A protein surface that mixes greasy side chains with many charged ones poses a chemical problem: a binder has to bury nonpolar atoms without stranding charges away from water. The target here, a HalOD1 output domain-containing protein from Halorientalis, presented such a mixture, and the binder was a nanobody (VHH). All structures and binding outcomes described here were computed, not measured.

Target sequence: MNSDADDDSASTADQETTVHPIDWSRRDPISSAVVDAVVSKTGTDAVSLPPLEEVLDGDALNRLFTRETDTELSFEYAGLAVVVSTIDGVTVS

Starting nanobody: DVQLVESGGGLVQPGGSLRLSCAASESLGSNNIMAWYRQGPGEQRELVAVIFTETTEGYADSVKGRFTISRDNAKNMVYLLMSNLRPEDTAVYYCNRFGDSPWGQGTQVTVSS

Modelled complex:
């Protein structure tokens, strides 16, 4: 069965609600998850995205969220709404 | 060193509104990230809102849709417009650069009937 084909893009509800997990073992878990989520949503290579540091301080973003806190923030990046939740992960819409 | 002075707090009924102000003693510089925090009785200080640029901001889930952070770089001011206030919003509110500056005295917000 060949299901990698060009599906009709009219059925994208699942793609718009996909939550990208946070890999807390990485050095920059939140900023990495945000970039990875946007890449996954748009299909654009990470090097083609505007640098996250032009929108916000990535170090501050990673300090803001810890595994131990129930924190959620929303902001815009690359023209998309980004929601970061330490419980749910990263959502892009 | 930049000094930040919070003001605009007070006693307000549930459903009410307040606008907090944060006056900086010097220019905040371009691209400085500013935030509002709050600390309720016996609680740890928690982030409420952050402003990354004049057009890019983030909010804690508990205040999303009710609070708006903004800045006026010409006046060295940061604001927090709080609407539809609830008793759980009662706290001392502080502005800061992600904790990189000394904390000010804060401004007390009390939501009670």
């Amino acid at each position: 069965m060949n299901s990698d084909a060009d599906d009709d893009s009219a059925s994208t509800a699942d793609q718009e609600t996909t939550v990208h997990p946070i890999d807390w073992s990485r050095r920059d878990p939140i900023s990495s998850a945000v970039v990875d989520a946007v890449v996954s949503k748009t299909g654009t290579d990470a090097v083609s995205l505007p640098p996250l540091e032009e929108v916000l301080d990535g170090d501050a973003l990673n300090r803001l969220f810890t595994r131990e806190t129930d924190t959620e923030l929303s902001f815009e990046y690359a023209g998309l709404a980004v929601v970061v939740s330490t419980i749910d992960g990263v959502t892009v819409s | 060193d930049v000094q930040l002075v919070e003001s605009g707090g007070g006693l307000v009924q549930p459903g009410g509104s307040l606008r907090l102000s944060c006056a900086a003693s010097e220019s905040l510089g371009s691209n400085n990230i500013m935030a509002w925090y709050r600390q309720g009785p016996g609680e740890q200080r928690e982030l409420v809102a952050v402003i990354f640029t004049e057009t890019t901001e983030g909010y804690a889930d508990s205040v999303k849709g009710r609070f708006t952070i903004s800045r006026d770089n010409a006046k060295n001011m940061v604001y927090l417009l709080m609407s539809n206030l609830r008793p759980e919003d009662t706290a001392v509110y502080y502005c800061n650069r992600f904790g990189d500056s000394p904390w000010g005295q804060g401004t007390q917000v009390t939501v009670s009937s």

Numbering ran sequentially along each chain and followed no antibody scheme. Each variant was made from the template, meaning the best design up to that point.

The first variant, p.Thr56Phe+p.Gly58Ser, enlarged two residues in the binder's CDR2 loop. Their original contacts were unknown, because the starting nanobody could not be placed reliably on the target. Swapping in the pair gave a weaker predicted binder. Its placement was also uncertain, so no contact explained the loss.

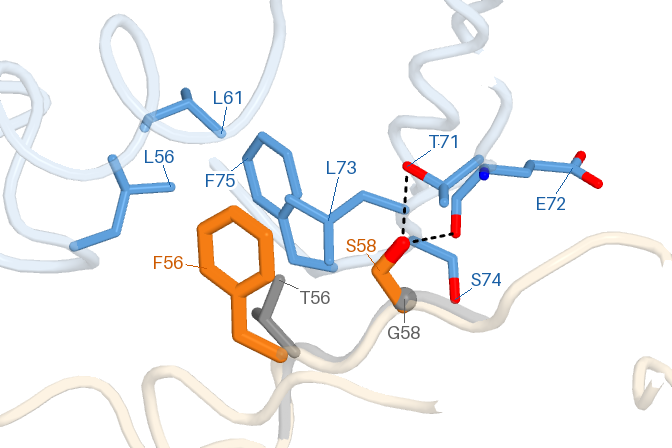
The p.Thr56Phe+p.Gly58Ser edits near target Leu56, Leu73 and Phe75, with the old binder overlaid on the new pose, old side chains gray, new ones orange and target residues blue. Only one of the repeated predictions is pictured each time, with dashes for its possible hydrogen bonds; a bond that most other predictions lack is treated as absent in the text.

In p.Gly58Leu+p.Phe98Leu, leucine replaced a CDR2 glycine and a CDR3 aromatic residue, neither with known partners. Modelling suggested looser binding than the template's. No dependable pose emerged, and the effects of adding bulk and removing a ring could not be separated.

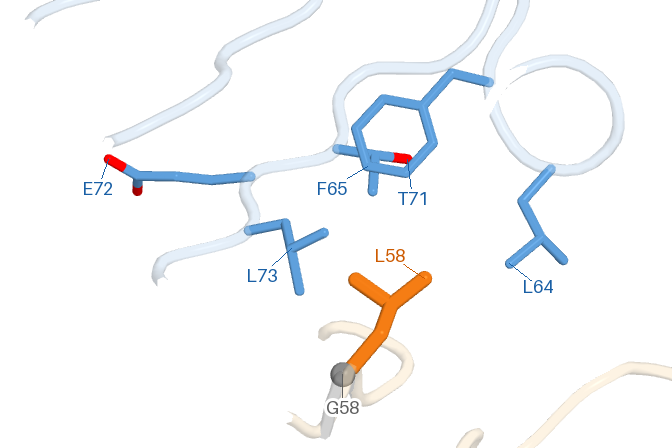
The p.Gly58Leu edit near target Leu64, Thr71 and Leu73, with the old binder overlaid on the new pose.

The variant p.Phe52Val+p.Thr56Asn shrank one CDR2 side chain and gave another an amide, both at positions with undefined contacts. Under this variant, interaction with the target was predicted to be disfavoured. The pose stayed unresolved, and either edit could have been responsible.

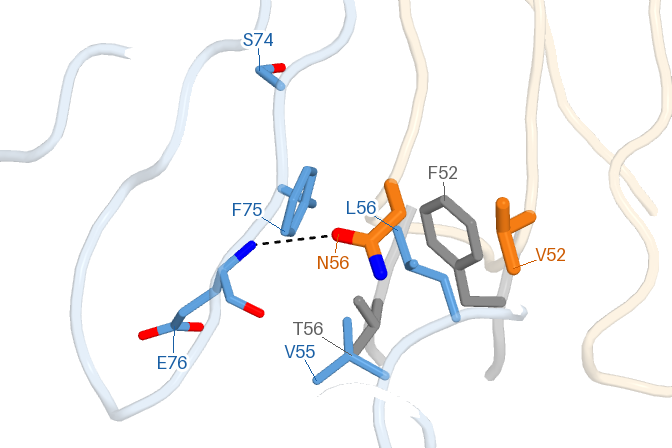
The p.Phe52Val+p.Thr56Asn edits beside target Val55, Leu56 and Phe75.

On its own, p.Phe52Gly removed that same ring along with the rest of the side chain. Following the edit, predicted binding was reduced. No contacts could be assigned, but the result suggested that Phe52 supplied useful nonpolar surface or helped hold the loop's shape.

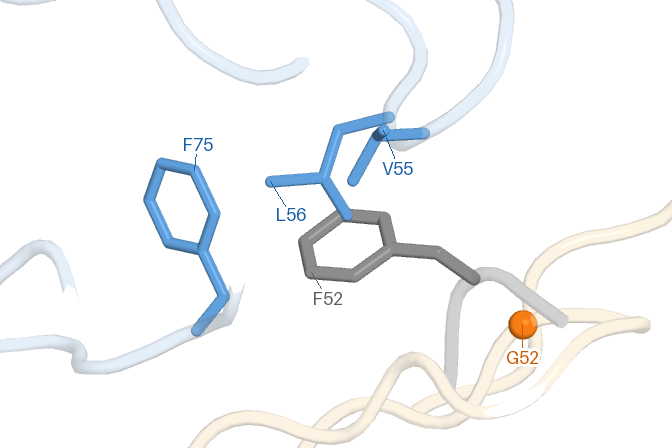
The p.Phe52Gly edit with target Val55, Leu56 and Phe75.

The edit p.Phe52Tyr kept the ring and added a hydroxyl. With tyrosine swapped in, the nanobody was predicted to be a weaker binder. Its placement remained doubtful, though the position seemed to want more than aromatic character, perhaps a ring with no polar tip.

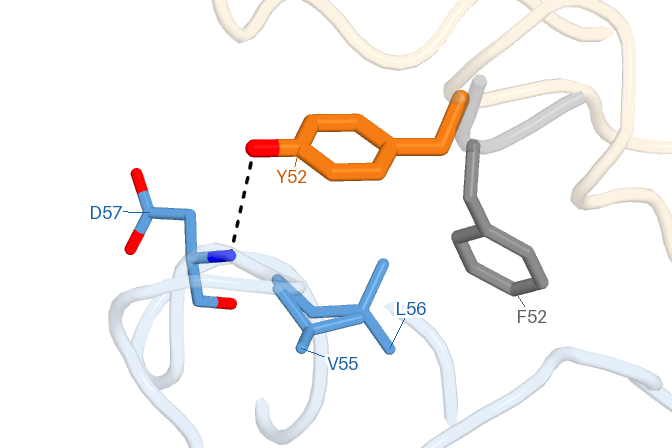
The p.Phe52Tyr edit near target Val55, Leu56 and Asp57, with the old binder superposed on the new pose.

Next door in CDR2, p.Thr53Phe put a large ring in place of a small polar residue of unknown contacts. The model suggested that this left binding about the same, and the template was kept. The added nonpolar surface did not settle the pose.

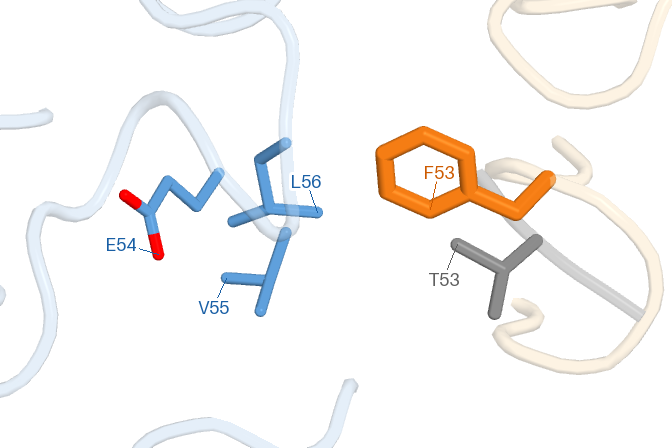
The p.Thr53Phe edit beside target Glu54, Val55 and Leu56.

The pair p.Thr56Asp+p.Phe98Trp brought a negative charge into CDR2 and a larger ring into CDR3, where no partners had been established. Interaction was disfavoured in the prediction, again without a trustworthy pose. An extra carboxylate might have suited this acidic target poorly, but it was not tested alone.

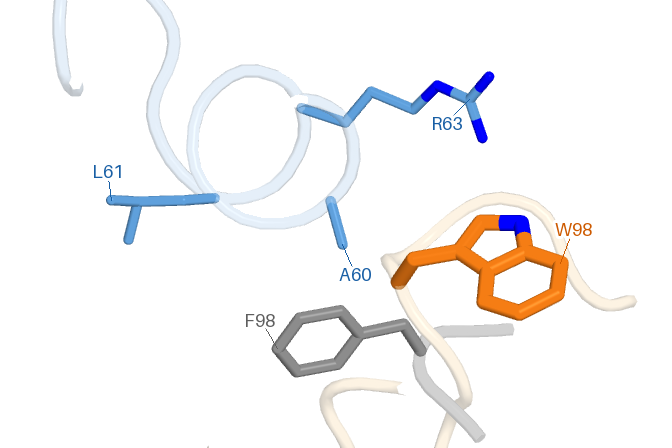
The p.Phe98Trp edit with target Ala60, Leu61 and Arg63.

In p.Ile33Arg+p.Thr56Phe, a nonpolar CDR1 residue became positively charged and the CDR2 threonine became aromatic; what either had touched was unclear. Following these edits, computed binding was reduced, with no reliable structure to say why. Both variants carrying Phe56 had lost ground, although each included another edit.

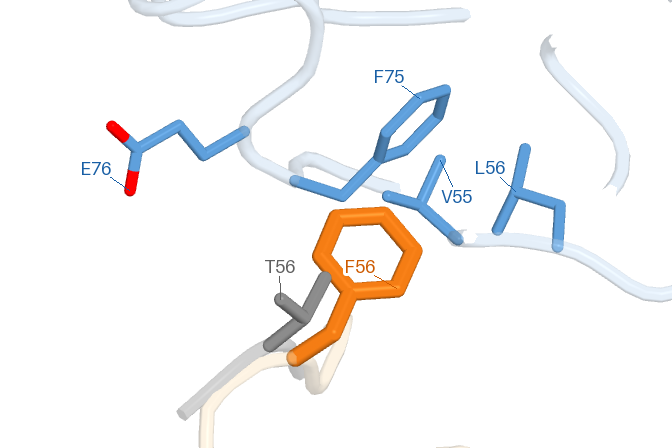
The p.Thr56Phe edit near target Val55, Leu56, Phe75 and Glu76.

The variant p.Phe52Glu+p.Gly58Gln put polar side chains at two CDR2 positions whose partners were still undetermined. The swap produced a weaker predicted binder. Contacts remained unreadable, but the result agreed with the earlier losses on replacing Phe52.

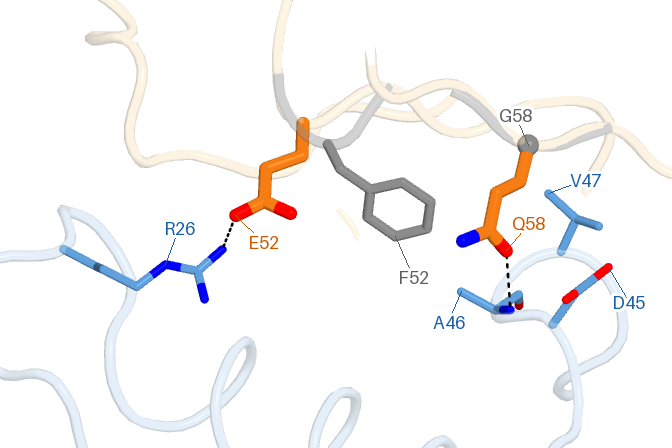
The p.Phe52Glu+p.Gly58Gln edits with target Arg26, Asp45, Ala46 and Val47, the old binder overlaid on the new pose.

With p.Thr53Ile, a threonine of no known contacts lost its hydroxyl but kept its branched shape. Modelling suggested essentially no change in binding, so the template stood. The pose was still uncertain, and position 53 appeared indifferent to both nonpolar replacements.

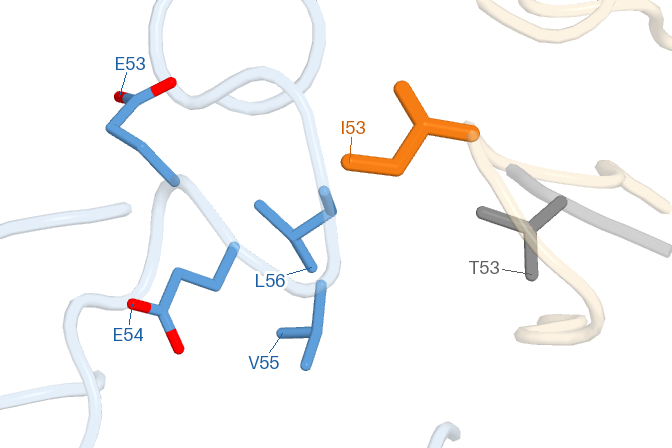
The p.Thr53Ile edit near target Glu53 to Leu56, with the old binder superposed on the new pose.

The edits p.Gly58Thr+p.Tyr59Arg placed a branched residue and a cation side by side in the unplaced CDR2. Under this variant, interaction was expected to be disfavoured. No firm pose was available to account for the decline.

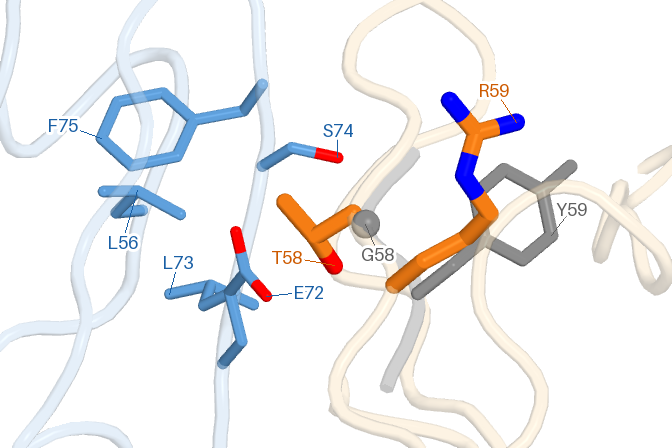
The p.Gly58Thr+p.Tyr59Arg edits beside target Leu56 and Glu72 to Phe75.

The single edit p.Tyr59Leu exchanged that tyrosine, its partners likewise unknown, for an aliphatic residue. Afterwards, predicted binding was roughly unaltered, and the edit was not carried forward. The ring seemed dispensable, at least in this poorly defined complex.

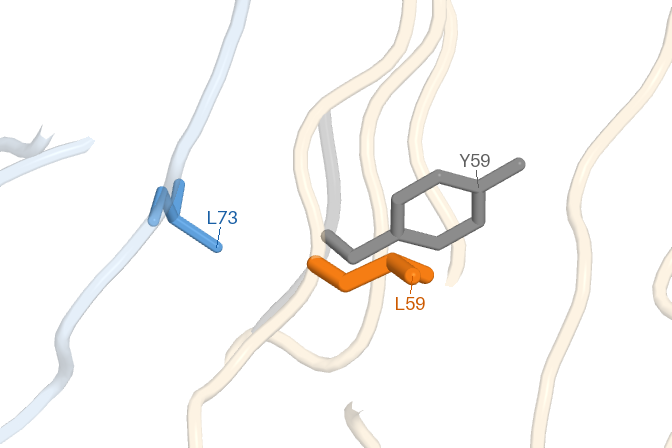
The p.Tyr59Leu edit with target Leu73.

At the same unmapped positions, p.Gly58Phe+p.Tyr59Ser in effect moved the aromatic bulk back by one residue. With these swapped in, the binder ended up weaker in the prediction. It had no settled pose, but every variant replacing Gly58 had now fared worse, hinting that a side chain there was unwelcome.

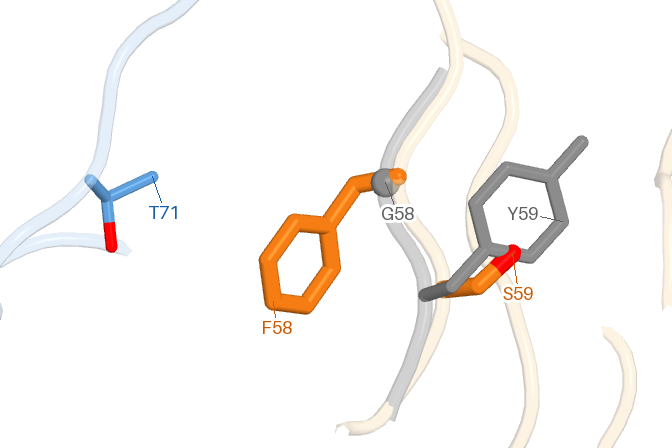
The p.Gly58Phe+p.Tyr59Ser edits near target Thr71, with the old binder overlaid on the new pose.

The edit p.Thr56Val exchanged a hydroxyl for a methyl on a CDR2 residue with no assignable contacts, preserving its size and branching. The modelled complex suggested far tighter binding, and this variant became the template. A well-defined pose appeared, with binder Val56 nestled against target Leu56, Leu73 and Phe75. Threonine's hydroxyl would probably have lost its water in that greasy patch without gaining a partner, a cost that valine avoided. Nearby, binder Glu57 and Tyr59 made backbone-to-backbone hydrogen bonds with Ser74 and Glu72, respectively, on a target strand.

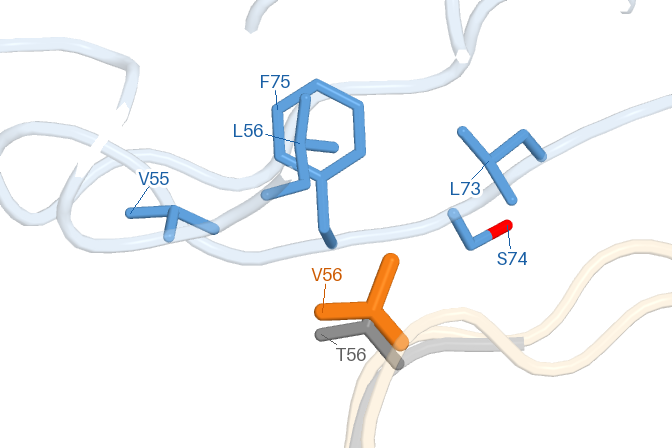
The p.Thr56Val edit among target Leu56, Leu73 and Phe75, with the old binder superposed on the new pose.

The variant p.Leu28Ile+p.Glu57Lys altered a CDR1 leucine that had no persistent target contact and reversed the charge of the CDR2 residue bonded to target Ser74. Under this variant, interaction was predicted to be favoured, and both edits entered the template. Ile28 found no lasting partner either, and Lys57 kept the same backbone bond, so the contacts did not explain the gain. A positive charge may have complemented the acidic target, but neither edit was isolated.

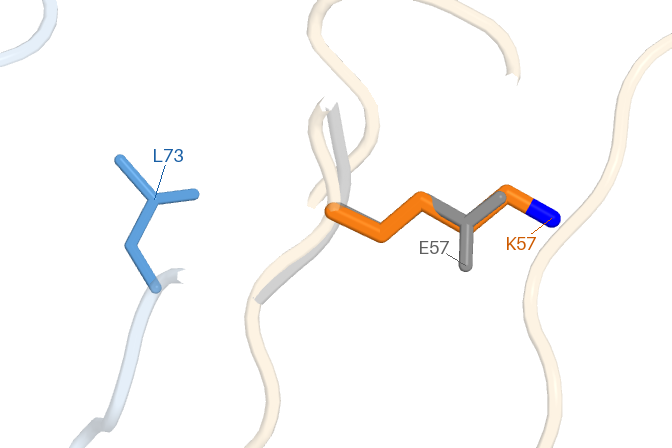
The p.Glu57Lys edit beside target Leu73.

The pair p.Lys57Phe+p.Phe98Met replaced that lysine and a CDR3 phenylalanine, which rested on Ala60, Arg63 and Leu64 of a target helix and hydrogen-bonded to Arg63 through its backbone. Following the edits, predicted binding was greatly reduced. Phe57 retained the bond to target Ser74, while Met98 reached only Leu64. Binder Phe52 also came away from target Ala60, binder Val56 left target Leu73, and binder Asp100 lost its salt bridge to target Arg63. Poorer packing, the missing positive charge or both could have caused the drop.

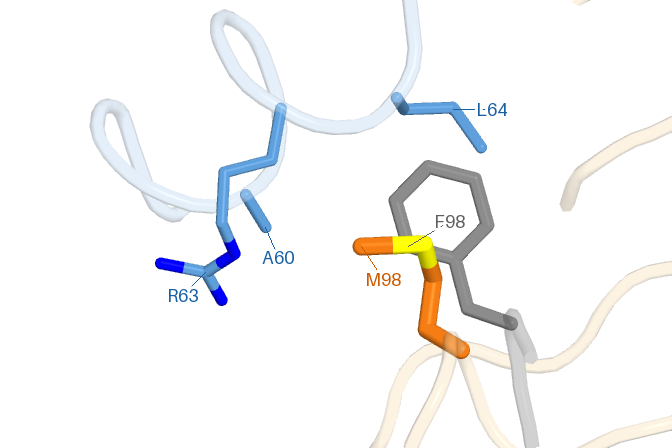
The p.Phe98Met edit with target Ala60, Arg63 and Leu64.

In p.Val56Ile+p.Tyr59His, the valine lying against target Leu56, Leu73 and Phe75 gained a carbon, and the tyrosine paired with the backbone of target Glu72 became histidine. Swapping these in gave a weaker predicted binder. Ile56 kept target Leu73 and Phe75 but touched Val55 instead of Leu56. His59 lost the backbone bond and merely grazed target Asp70, Thr71 and Glu72. Binder Lys64 no longer lay against target Glu72, and the salt bridge from binder Asp100 to target Arg63 broke. Either edit might have nudged CDR2 out of alignment with the strand.

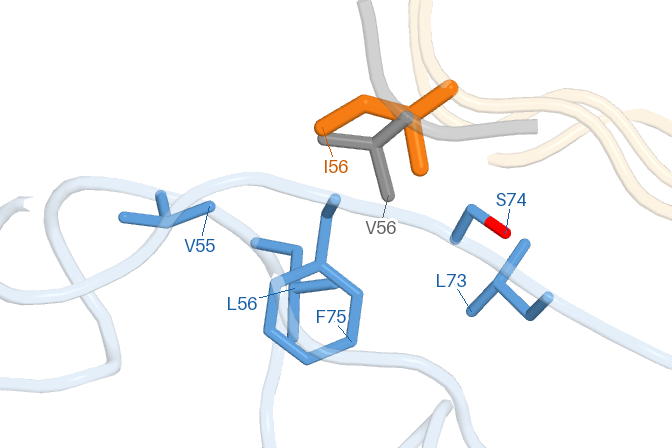
The p.Val56Ile edit among target Val55, Leu56, Leu73 and Phe75.

The CDR3 variant p.Phe98Leu+p.Gly99Phe shifted the ring along by one position. Phe98 had covered target Ala60, Arg63 and Leu64, whereas Gly99 had no regular partner. The modelled complex suggested tighter binding, and both edits joined the template. Leu98 made no sustained contact, and Phe99 took over the packing against target Arg63 and Leu64. The gain came even though binder Val50 left target Leu64 and binder Asp100 lost its salt bridge to Arg63. The ring may have met the helix more comfortably from its new position, although the contacts alone did not establish that.

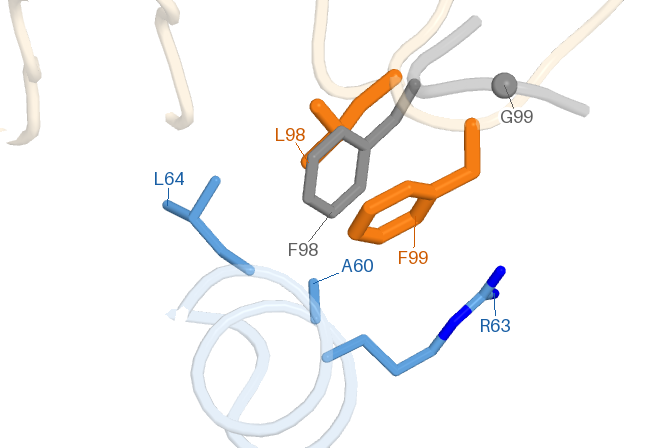
The p.Phe98Leu+p.Gly99Phe edits beside target Ala60, Arg63 and Leu64.

The edits p.Gly58Leu+p.Tyr59Ala enlarged a glycine that lightly brushed target Thr71, Glu72 and Leu73, and trimmed the tyrosine whose backbone bonded to Glu72. Under this variant, interaction was predicted to be strongly disfavoured. The nanobody could no longer be placed with confidence. Leucine may have crowded the paired backbones apart, though loss of the tyrosine's bulk could also have contributed.

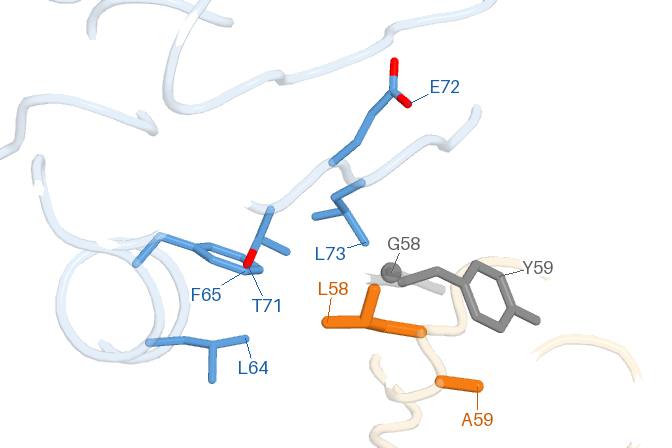
The p.Gly58Leu+p.Tyr59Ala edits near target Leu64, Thr71, Glu72 and Leu73.

The best design overall was p.Leu28Ile+p.Thr56Val+p.Glu57Lys+p.Phe98Leu+p.Gly99Phe. It was predicted to bind far better than the starting nanobody, with a confidently modelled interface.

Final nanobody: DVQLVESGGGLVQPGGSLRLSCAASESIGSNNIMAWYRQGPGEQRELVAVIFTETVKGYADSVKGRFTISRDNAKNMVYLLMSNLRPEDTAVYYCNRLFDSPWGQGTQVTVSS

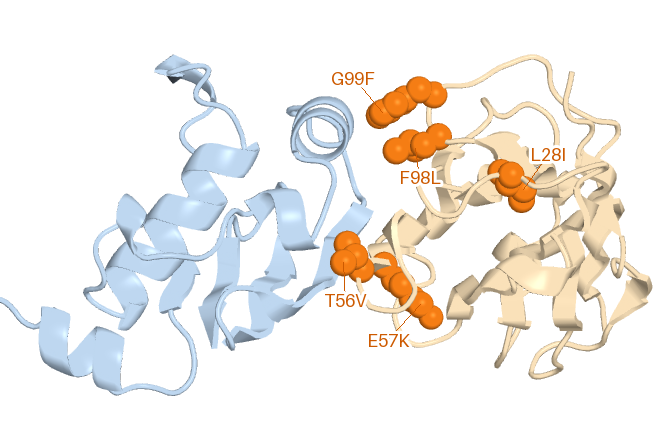
The whole final complex, with the target pale blue, the binder pale orange and side chains that differ from the start as orange spheres.

Taken together, the predictions favoured a binder that laid CDR2 along the target strand and covered the adjoining nonpolar patch. Binder position 56 did best with compact, nonpolar valine; polar or larger replacements fared worse, though always alongside other edits. Position 52 favoured phenylalanine, which in the final complex lay against target Leu56, Ala60, Leu64 and Leu73, and even tyrosine was a poorer choice. Binder Lys57 and Tyr59 held target Ser74 and Glu72 through their backbones. Glycine was the safest residue between them, although its replacements were never tested alone.

Around this core, the predictions favoured a CDR3 phenylalanine against target Arg63 and Leu64, best supplied as Phe99 with Leu98. Binder Ile33 touched target Asp57, while in the framework Leu47 met target Thr71, Asp61 bonded to the backbone of target Asp70, and Lys64 formed a salt bridge with target Glu72. Binder Glu46 sat near the like-charged target Asp70, a possible liability that went untested. On these predictions, the changes to avoid were replacing Phe52, putting a polar group at position 56, adding bulk at position 58 and leaving CDR3 without a phenylalanine for the helix.